Mutating a minibinder against the ribonuclease VapC

The target is VapC from Roseateles, a member of a ribonuclease family known from bacterial toxin–antitoxin systems.

Target sequence, possibly one domain of the protein: MAAAGASHSTSTPRTTQQGQASQAPANQAGSPSRRRPQGGDVIVVDSSVWVDFFNGAESMERDTLRELIRRAPSQVVVPELVLYEVLCGFRDERQKRKAKEAFEALECVQSLSLQGAERAAQRYQDLRSKGITIRSHIDVLLASYCIDHDLVLLQRDRDFHPFAQHFGLRLLQPLH

Starting binder, 72 residues: MEFDDDESFFEVIRRRARNLSSDEFHAFAESIADEYAGSSDPDFIFLALYKSYRRRGNAEEFARRFFDFFFR

A model of the two together, with the target as the first chain:
């Protein structure tokens, strides 16, 4: 029943949403969830998109998240890294409780592991050797978790683009 | 349905649904969706209803019953 996931506008050297146009053509070219949970992609949503969702700020990524929740909430997964970062940003305990309860309606997972941390650190150092420094270490851990588990990331922060370009992070294209 | 400032929409839905039979629960869920479909915050109503369906083991039935409701 989903609208077809649209094509992606990811275009770059060696990167990208994996499986989109440059690889297996998953018909959607990679990934958006348009499908049943068993055969669909598992999607992680970055904290900045969740913040837009909870604050009601308009963005294409926030609208994409709303559609995901309405069509296929079982495909959205919340790692504890995202939960932590979002809850840290609330000043109002009532709004924080509302956000926590929304996350509890979805599948929350534990993403950190010792081996995952080592791989994330290596990816951070590899990017630094190319002159790219990612400012948020949480973003490095999250991107690396998504790469390790072949998860699709919905985000609006350009800091994730080098992970798509260099390590095959799959990014969901907003709205289409 | 009433909500006060000290109780979240999630808590109200969980409390009101607690002892309902399956048919009563679906009727309750549809009435909530109808009442709040045009509200400024329908996404949280949607998530609260979905959470109740998941708790009852009916997550996939949620999508079947409410898909058109939120895409109008």
């Amino acid at each position: 029943m989903a609208a077809a996931g649209a094509s992606h506008s990811t275009s770059t050297p060696r990167t990208t949403q994996q499986g989109q146009a440059s690889q297996a053509p998953a018909n959607q070219a990679g990934s958006p969830s348009r499908r049943r949970p068993q055969g669909g992609d598992v999607i992680v949503v970055d904290s900045s998109v969740w913040v837009d969702f909870f604050n009601g700020a308009e963005s294409m990524e926030r609208d994409t998240l709303r559609e995901l929740i309405r069509r296929a909430p079982s495909q959205v997964v919340v790692p504890e890294l995202v939960l932590y970062e979002v809850l840290c940003g609330f000043r109002d305990e009532r709004q924080k409780r509302k956000a926590k309860e929304a996350f509890e309606a979805l599948e929350c997972v534990q993403s950190l592991s010792l081996q995952g941390a080592e791989r994330a650190a290596q990816r951070y150092q590899d990017l630094r050797s190319k002159g790219i420094t990612i400012r948020s270490h949480i973003d490095v851990l999250l991107a690396s978790y998504c790469i390790d588990h072949d998860l699709v990331l919905l985000q609006r922060d350009r800091d994730f683009h080098p992970f798509a370009q260099h390590f095959g992070l799959r990014l969901l294209q907003p709205l289409h | 349905m009433e909500f006060d400032d000290d109780e979240s929409f999630f808590e109200v839905i969980r409390r009101r649904a607690r002892n309902l039979s399956s048919d009563e629960f679906h009727a309750f869920a549809e009435s909530i969706a109808d009442e709040y479909a045009g509200s400024s915050d329908p996404d949280f109503i949607f998530l609260a209803l979905y959470k109740s369906y998941r708790r009852r083991g009916n997550a996939e039935e949620f999508a079947r019953r409410f898909f058109d409701f939120f895409f109008r």

The site on the target is mostly helical. It includes the nonpolar Phe53, Phe54, Ile69, Pro73, Ala102, Ala105 and Leu106, the basic Arg66, Arg70, Arg71, Arg94, Arg97 and Lys98, and the acidic Glu101, Glu104 and Glu107.

Every structure and outcome here comes from a computer prediction of the interface, and none was measured in a laboratory. All mutations are in the binder. Each design is made from and compared with the best one so far, called the reference, which is initially the starting binder.

1. What happens with F46L, given that Phe46, in the binder's third helix, rests on the target's Ile69 and Arg70? Computed binding stays about level, and the reference stands. Leu46 keeps Arg70 but no longer reaches Ile69. A smaller nonpolar side chain seems sufficient here.

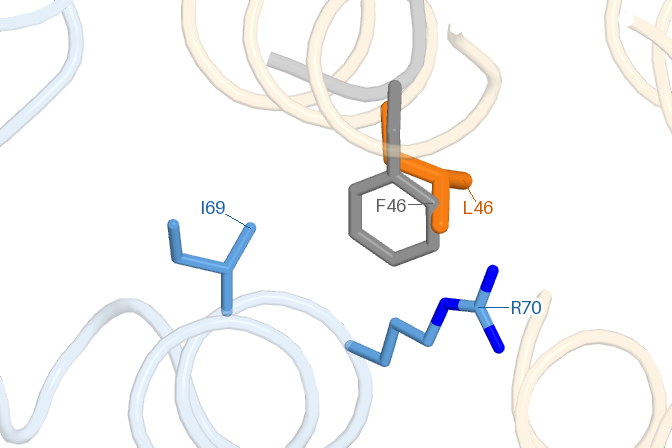
F46L beside the target's Ile69 and Arg70, with the old side chain gray, the new one orange and target residues blue. Each close-up shows one of several predicted models, with close polar atoms joined by dashes; some don't hold up in repeat predictions, and the text doesn't count them.

2. How about K51Q with F67L? The binder's Lys51 touches the target's Ala105 and forms a salt bridge with Glu104, while Phe67, in the fourth helix, lies against the target's Arg71. Predicted binding is essentially unchanged, so neither is kept. Gln51 retains only Ala105, and Leu67 still meets Arg71. The salt bridge may be worth little, as is common where water competes for the charges.

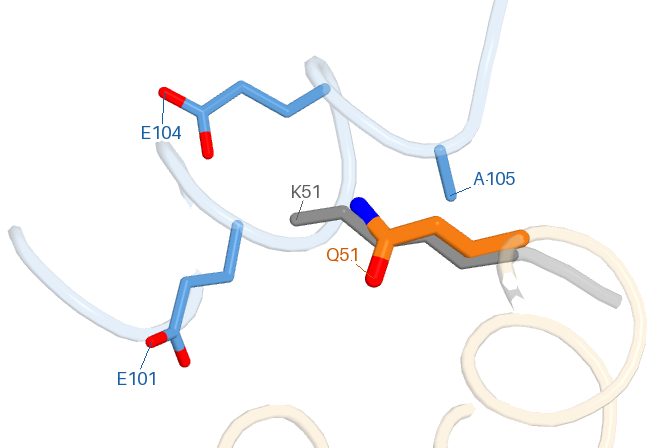
K51Q with the target's Glu101, Glu104 and Ala105.

3. What do R54N and F71W do together? The binder's Arg54 hydrogen-bonds to the target backbone at Ala105 and Leu106, and its Phe71 contacts the target's Glu67, Arg70 and Arg71. The pair is predicted to weaken binding and is dropped. The binder's placement is too uncertain for new contacts to be read. Asparagine may be too short to reach the backbone, or tryptophan too bulky.

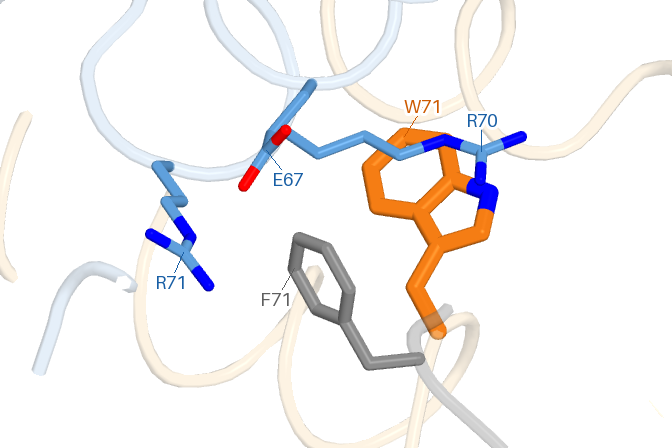
F71W, overlaid on the earlier design's pose, near the target's Glu67, Arg70 and Arg71.

4. Where do D6E and F44I lead? Asp6, in a binder loop, grazes the target's Arg97, and Phe44, in the third helix, sits against the target's Phe54, Lys98 and Ala102. Computed binding hardly moves, and the reference stays. No reliable pose emerges, however, so this is weak evidence that isoleucine can replace the ring.

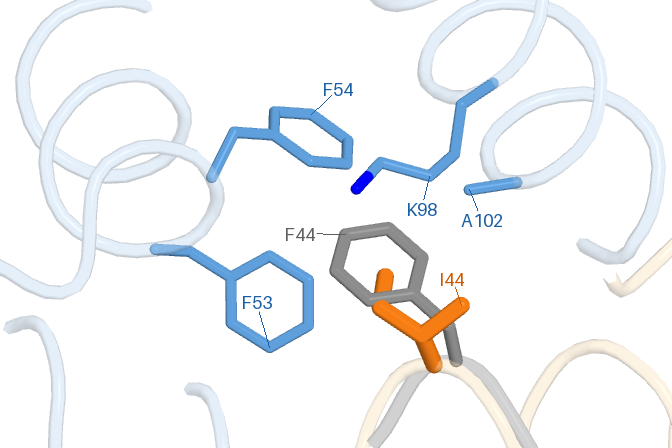
F44I among the target's Phe53, Phe54, Lys98 and Ala102.

5. What follows from F71D, which exchanges the ring lying on the target's Glu67, Arg70 and Arg71 for a small acid? Computed binding goes up sharply, and this design becomes the reference. Yet Asp71 has no persistent partner on the target, and the binder's Asp43 and Leu47 lose some packing. The contacts do not explain the gain. Perhaps a bulky aromatic near the binder's end fits poorly against this charged patch.

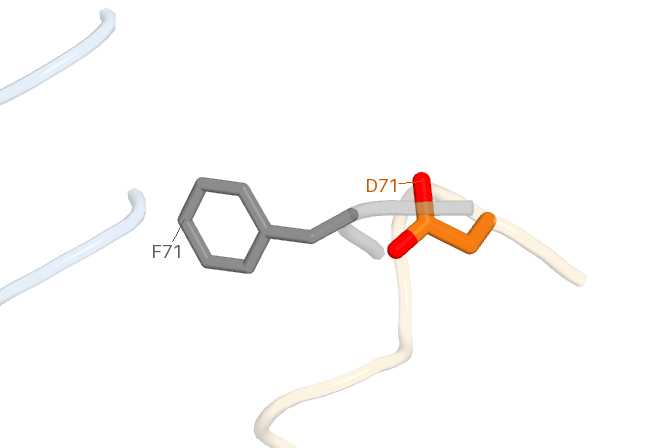
F71D, with the old binder overlaid on the new pose and no target residue close enough to draw.

6. Do P42I and E60D matter, when neither Pro42 in the binder's third helix nor Glu60 in its fourth has a lasting target contact? Together they are predicted to improve binding, and both enter the reference. The new residues also stay off the target. The binder's Asp43 regains packing on the target's Arg66, and Leu47 on Phe53 and Leu106, while the binder's Phe44 loses Ala102 and Phe46 loses Ile69. Replacing proline may let the helix settle differently, but neither mutation can be credited alone.

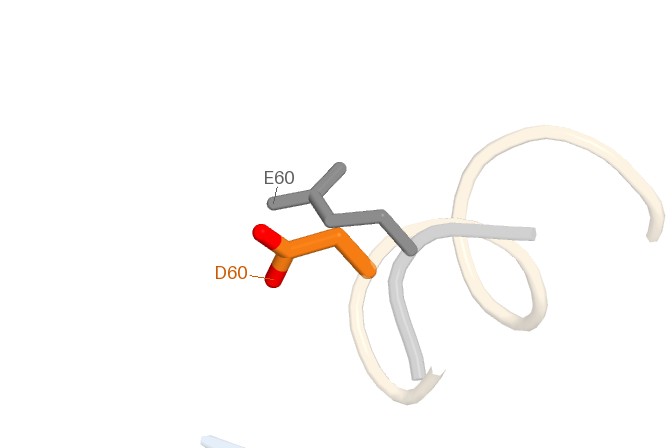
E60D, with no target residue near enough to show.

7. What comes of D5Q with D41E? The binder's Asp5 only brushes the target's Arg94, and Asp41 does the same with Lys98. There is no appreciable change in predicted binding, and the reference holds. Gln5 makes no regular contact, while the longer Glu41 forms a salt bridge with Lys98. That bridge may add little, or the loss at position 5 may offset it.

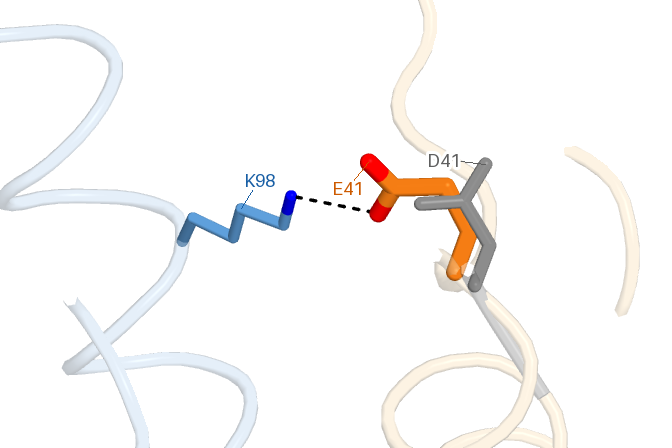
D41E and the target's Lys98.

8. How does the binder fare with F10H and F67A? Phe10, in its first helix, leans on the target's Glu101 and Ala102, and Phe67 packs against the target's Arg71, with a backbone hydrogen bond to it. Computed binding goes up, and the reference takes on both mutations. His10 has no stable target contact, while Ala67 still touches Arg71, now joined by the binder's Ala63. Less bulk may let the fourth helix nestle against that arginine, or a phenyl ring may be an awkward neighbor for Glu101. Either mutation could be responsible.

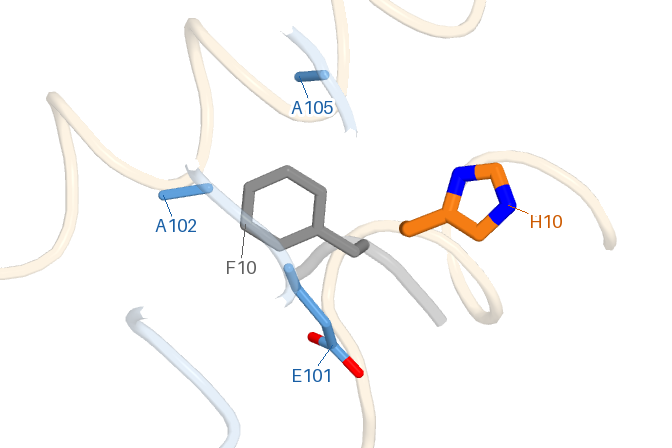
F10H near the target's Glu101, Ala102 and Ala105.

9. What is the effect of L47F with D71S? The binder's Leu47 sits among the target's Phe53, Ile69, Ala102, Ala105 and Leu106, and Asp71 by now has a salt bridge to the target's Arg71. Predicted binding remains much the same, so both are set aside. Phe47 keeps the leucine's partners and adds the target's Trp50, while Ser71 loses the bridge. Unless the effects cancel, the pocket accepts a ring and position 71 can do without its charge.

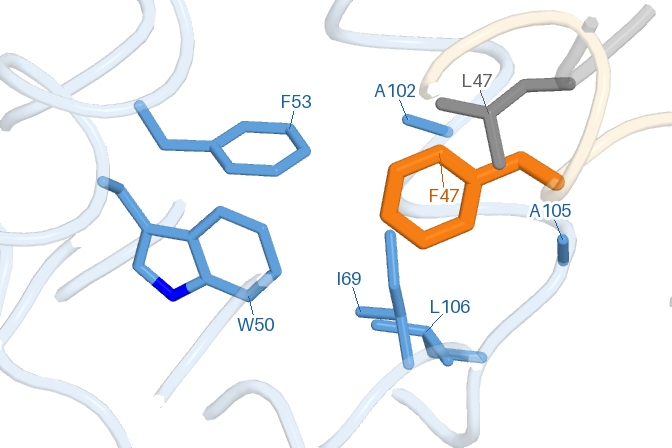
L47F amid the target's Trp50, Phe53, Ile69, Ala102, Ala105 and Leu106.

10. What about F69S, at a fourth-helix residue that only skims the target's Arg70? It is predicted to impair binding severely and is discarded. Ser69 makes no sustained target contact, and the binder's Ala63 comes away from the target's Arg71. So little direct contact hardly accounts for the drop. More likely, Phe69 supports the binder's own fold, which a small polar residue would do poorly.

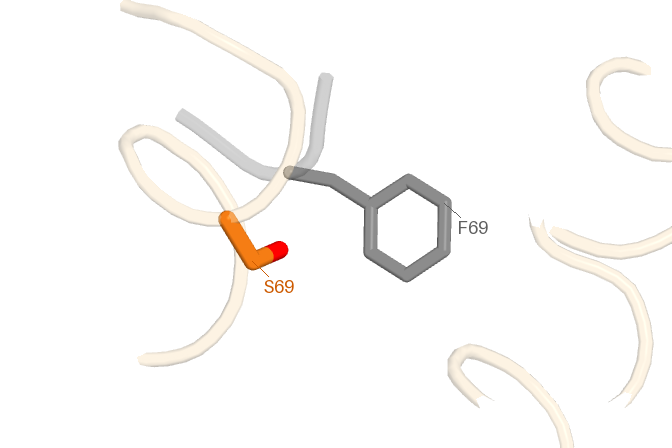
F69S, with no target residue within drawing range.

11. Does S22D make a difference, at a position in the binder's second helix with no consistent target contact? Computed binding is about the same, and the reference is unchanged. Asp22 likewise stays clear of the target, so its charge probably has little to act on.

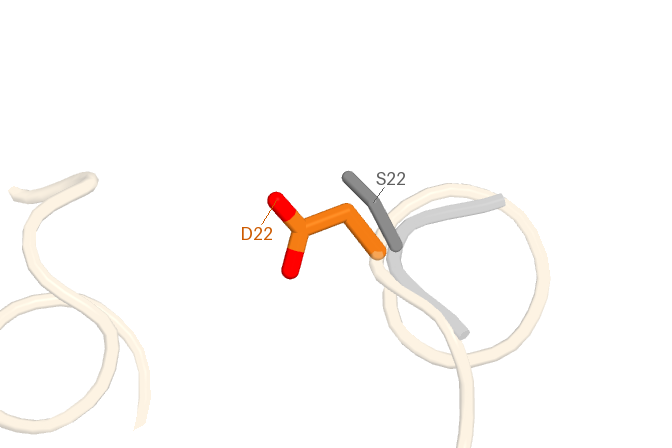
S22D, too far from the target for any of its residues to appear.

12. What happens when S8N is paired with H10F? The binder's loop residue Ser8 hydrogen-bonds to the target's Glu101, while His10 has no steady partner. Computed binding goes down, and neither is adopted. Asn8 loses the hydrogen bond, and Phe10 returns to Glu101 and Ala102. The binder's Arg14 and Lys51 gain salt bridges to Glu101, but its Phe62 and Ala63 lose the target's Arg70 and Arg71. The ring may tilt the binder away from those arginines, though the missing hydrogen bond could equally be the cause.

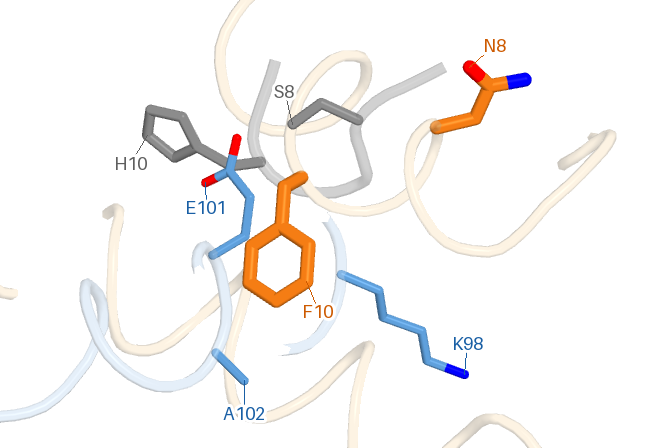
H10F and S8N near the target's Lys98, Glu101 and Ala102.

13. How do D6E and F44W play out? The binder's Asp6 now lightly touches the target's Arg94, and Phe44 lies on the target's Phe54 and Lys98. The combination is predicted to weaken binding greatly and is left behind. Glu6 grazes Arg97, and Trp44 extends to the target's Phe53 and Ala102. Meanwhile the binder's Asp41 loses a salt bridge to Lys98, its Phe62 leaves Arg70, and its Glu11 comes close to the like-charged Glu101. The larger ring may force the interface to shift. D6E was part of a neutral pair in design 4, which casts suspicion on tryptophan, although that pose was uncertain.

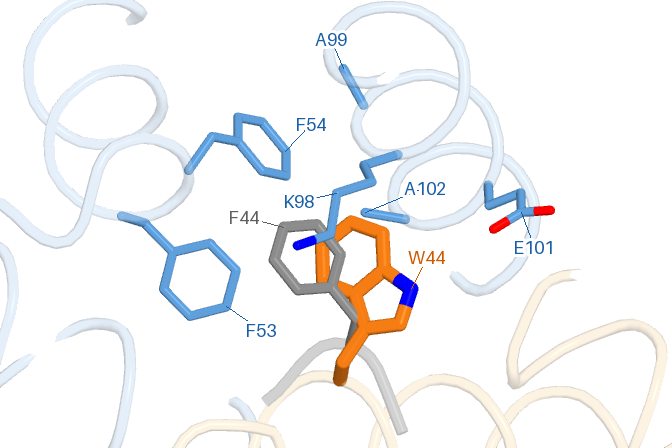
F44W with the target's Phe53, Phe54, Lys98, Glu101 and Ala102.

14. What do we get from F44Y and F46D, where the binder's Phe44 contacts the target's Phe54 and Lys98, and Phe46 the target's Arg70? Computed binding goes down steeply, so the reference remains. Tyr44 keeps its packing and adds a hydrogen bond to the backbone of Phe54, and Asp46 forms a salt bridge with Arg70. These bonds may not repay the cost of stripping water from polar groups, and aspartate is also a poor helix former. Their shares of the loss cannot be separated.

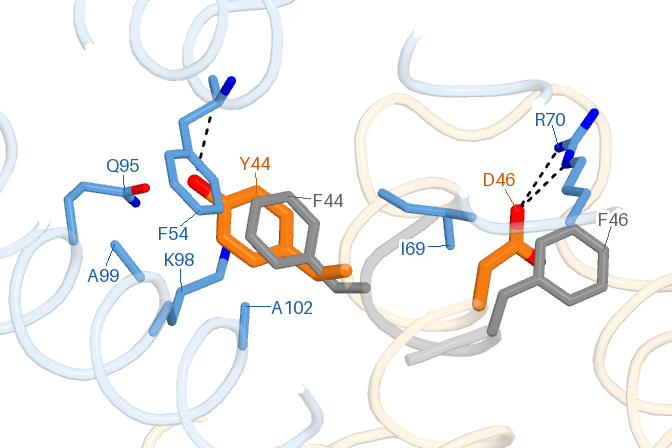
F44Y and F46D with the target's Phe54, Ile69, Arg70, Lys98 and Ala102.

15. What results from D6G with F66A? The binder's Asp6 has only a glancing contact with the target's Arg94, as does Phe66, in the fourth helix, with the target's Arg70. The pair is predicted to impair binding and is not carried forward. Gly6 loses touch with the target, and Ala66 still brushes Arg70, but the binder's Phe62 and Ala63 slip off Arg70 and Arg71. Phe66 may brace its helix, or glycine may loosen the loop.

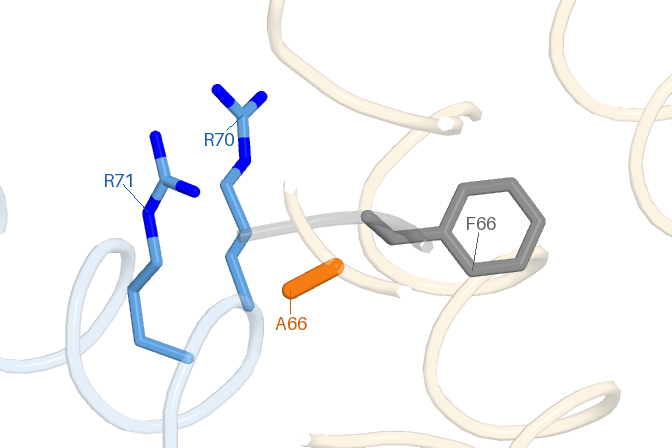
F66A near the target's Arg70 and Arg71.

16. What changes with A67K and D71T, when the binder's Ala67 packs on the target's Arg71 and Asp71 forms a salt bridge with it? Computed binding holds roughly steady, and the reference is retained. Lys67 still lies against the arginine, and Thr71 has no lasting contact. Since serine and threonine both appear tolerated at position 71, the gain in design 5 probably owes more to removing phenylalanine than to adding a charge.

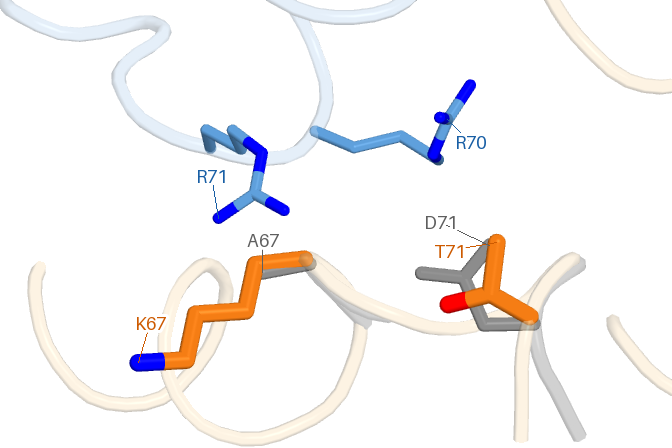
A67K and D71T beside the target's Arg70 and Arg71.

The best overall is design 8, which carries F10H, P42I, E60D, F67A and F71D. It has a confidently modelled interface and is predicted to bind far more strongly than the starting binder.

Final sequence: MEFDDDESFHEVIRRRARNLSSDEFHAFAESIADEYAGSSDIDFIFLALYKSYRRRGNADEFARRFADFFDR

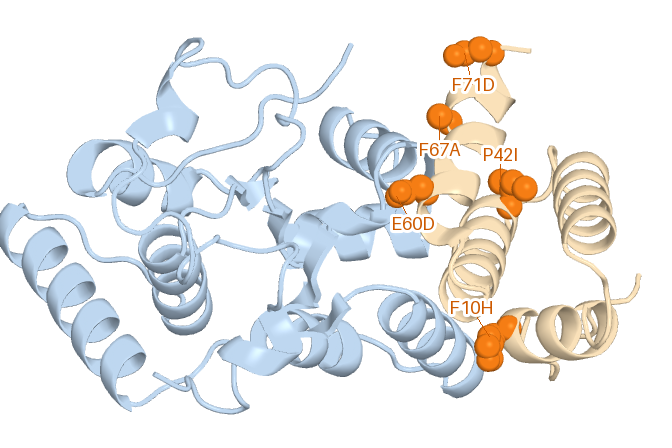
The whole final complex, with the target pale blue, the binder pale orange and the side chains that differ from the start as orange spheres.

What does this target want from a binder? The predictions favor a nonpolar face on the third helix: leucine or phenylalanine at binder position 47 for the pocket around the target's Phe53, Ile69 and Leu106, phenylalanine at 44 against the target's Phe54 and Lys98, and phenylalanine or leucine at 46 against its Arg70. The binder's Tyr50, never varied, rests on the target's Pro73. Polar contacts surround this face, with the binder's Ser8, Asp41, Asp43 and Arg54 meeting the target's Glu101, Lys98, Arg66 and Glu107, respectively.

In the fourth helix, the best model places the binder's Phe62 and Phe70 on the target's Arg70, and Ala63, Ala67, Asp68 and Asp71 at the target's Arg71. The predictions favor a small polar residue at binder position 71 and keeping Phe69, probably with Phe66, as likely supports for the fold. They argue against phenylalanine at 71 and against serine at 69. More tentatively, because these mutations came in pairs, they disfavor phenylalanine at 10, larger rings at 44 and an acid at 46. Added contacts alone are no guarantee of stronger predicted binding.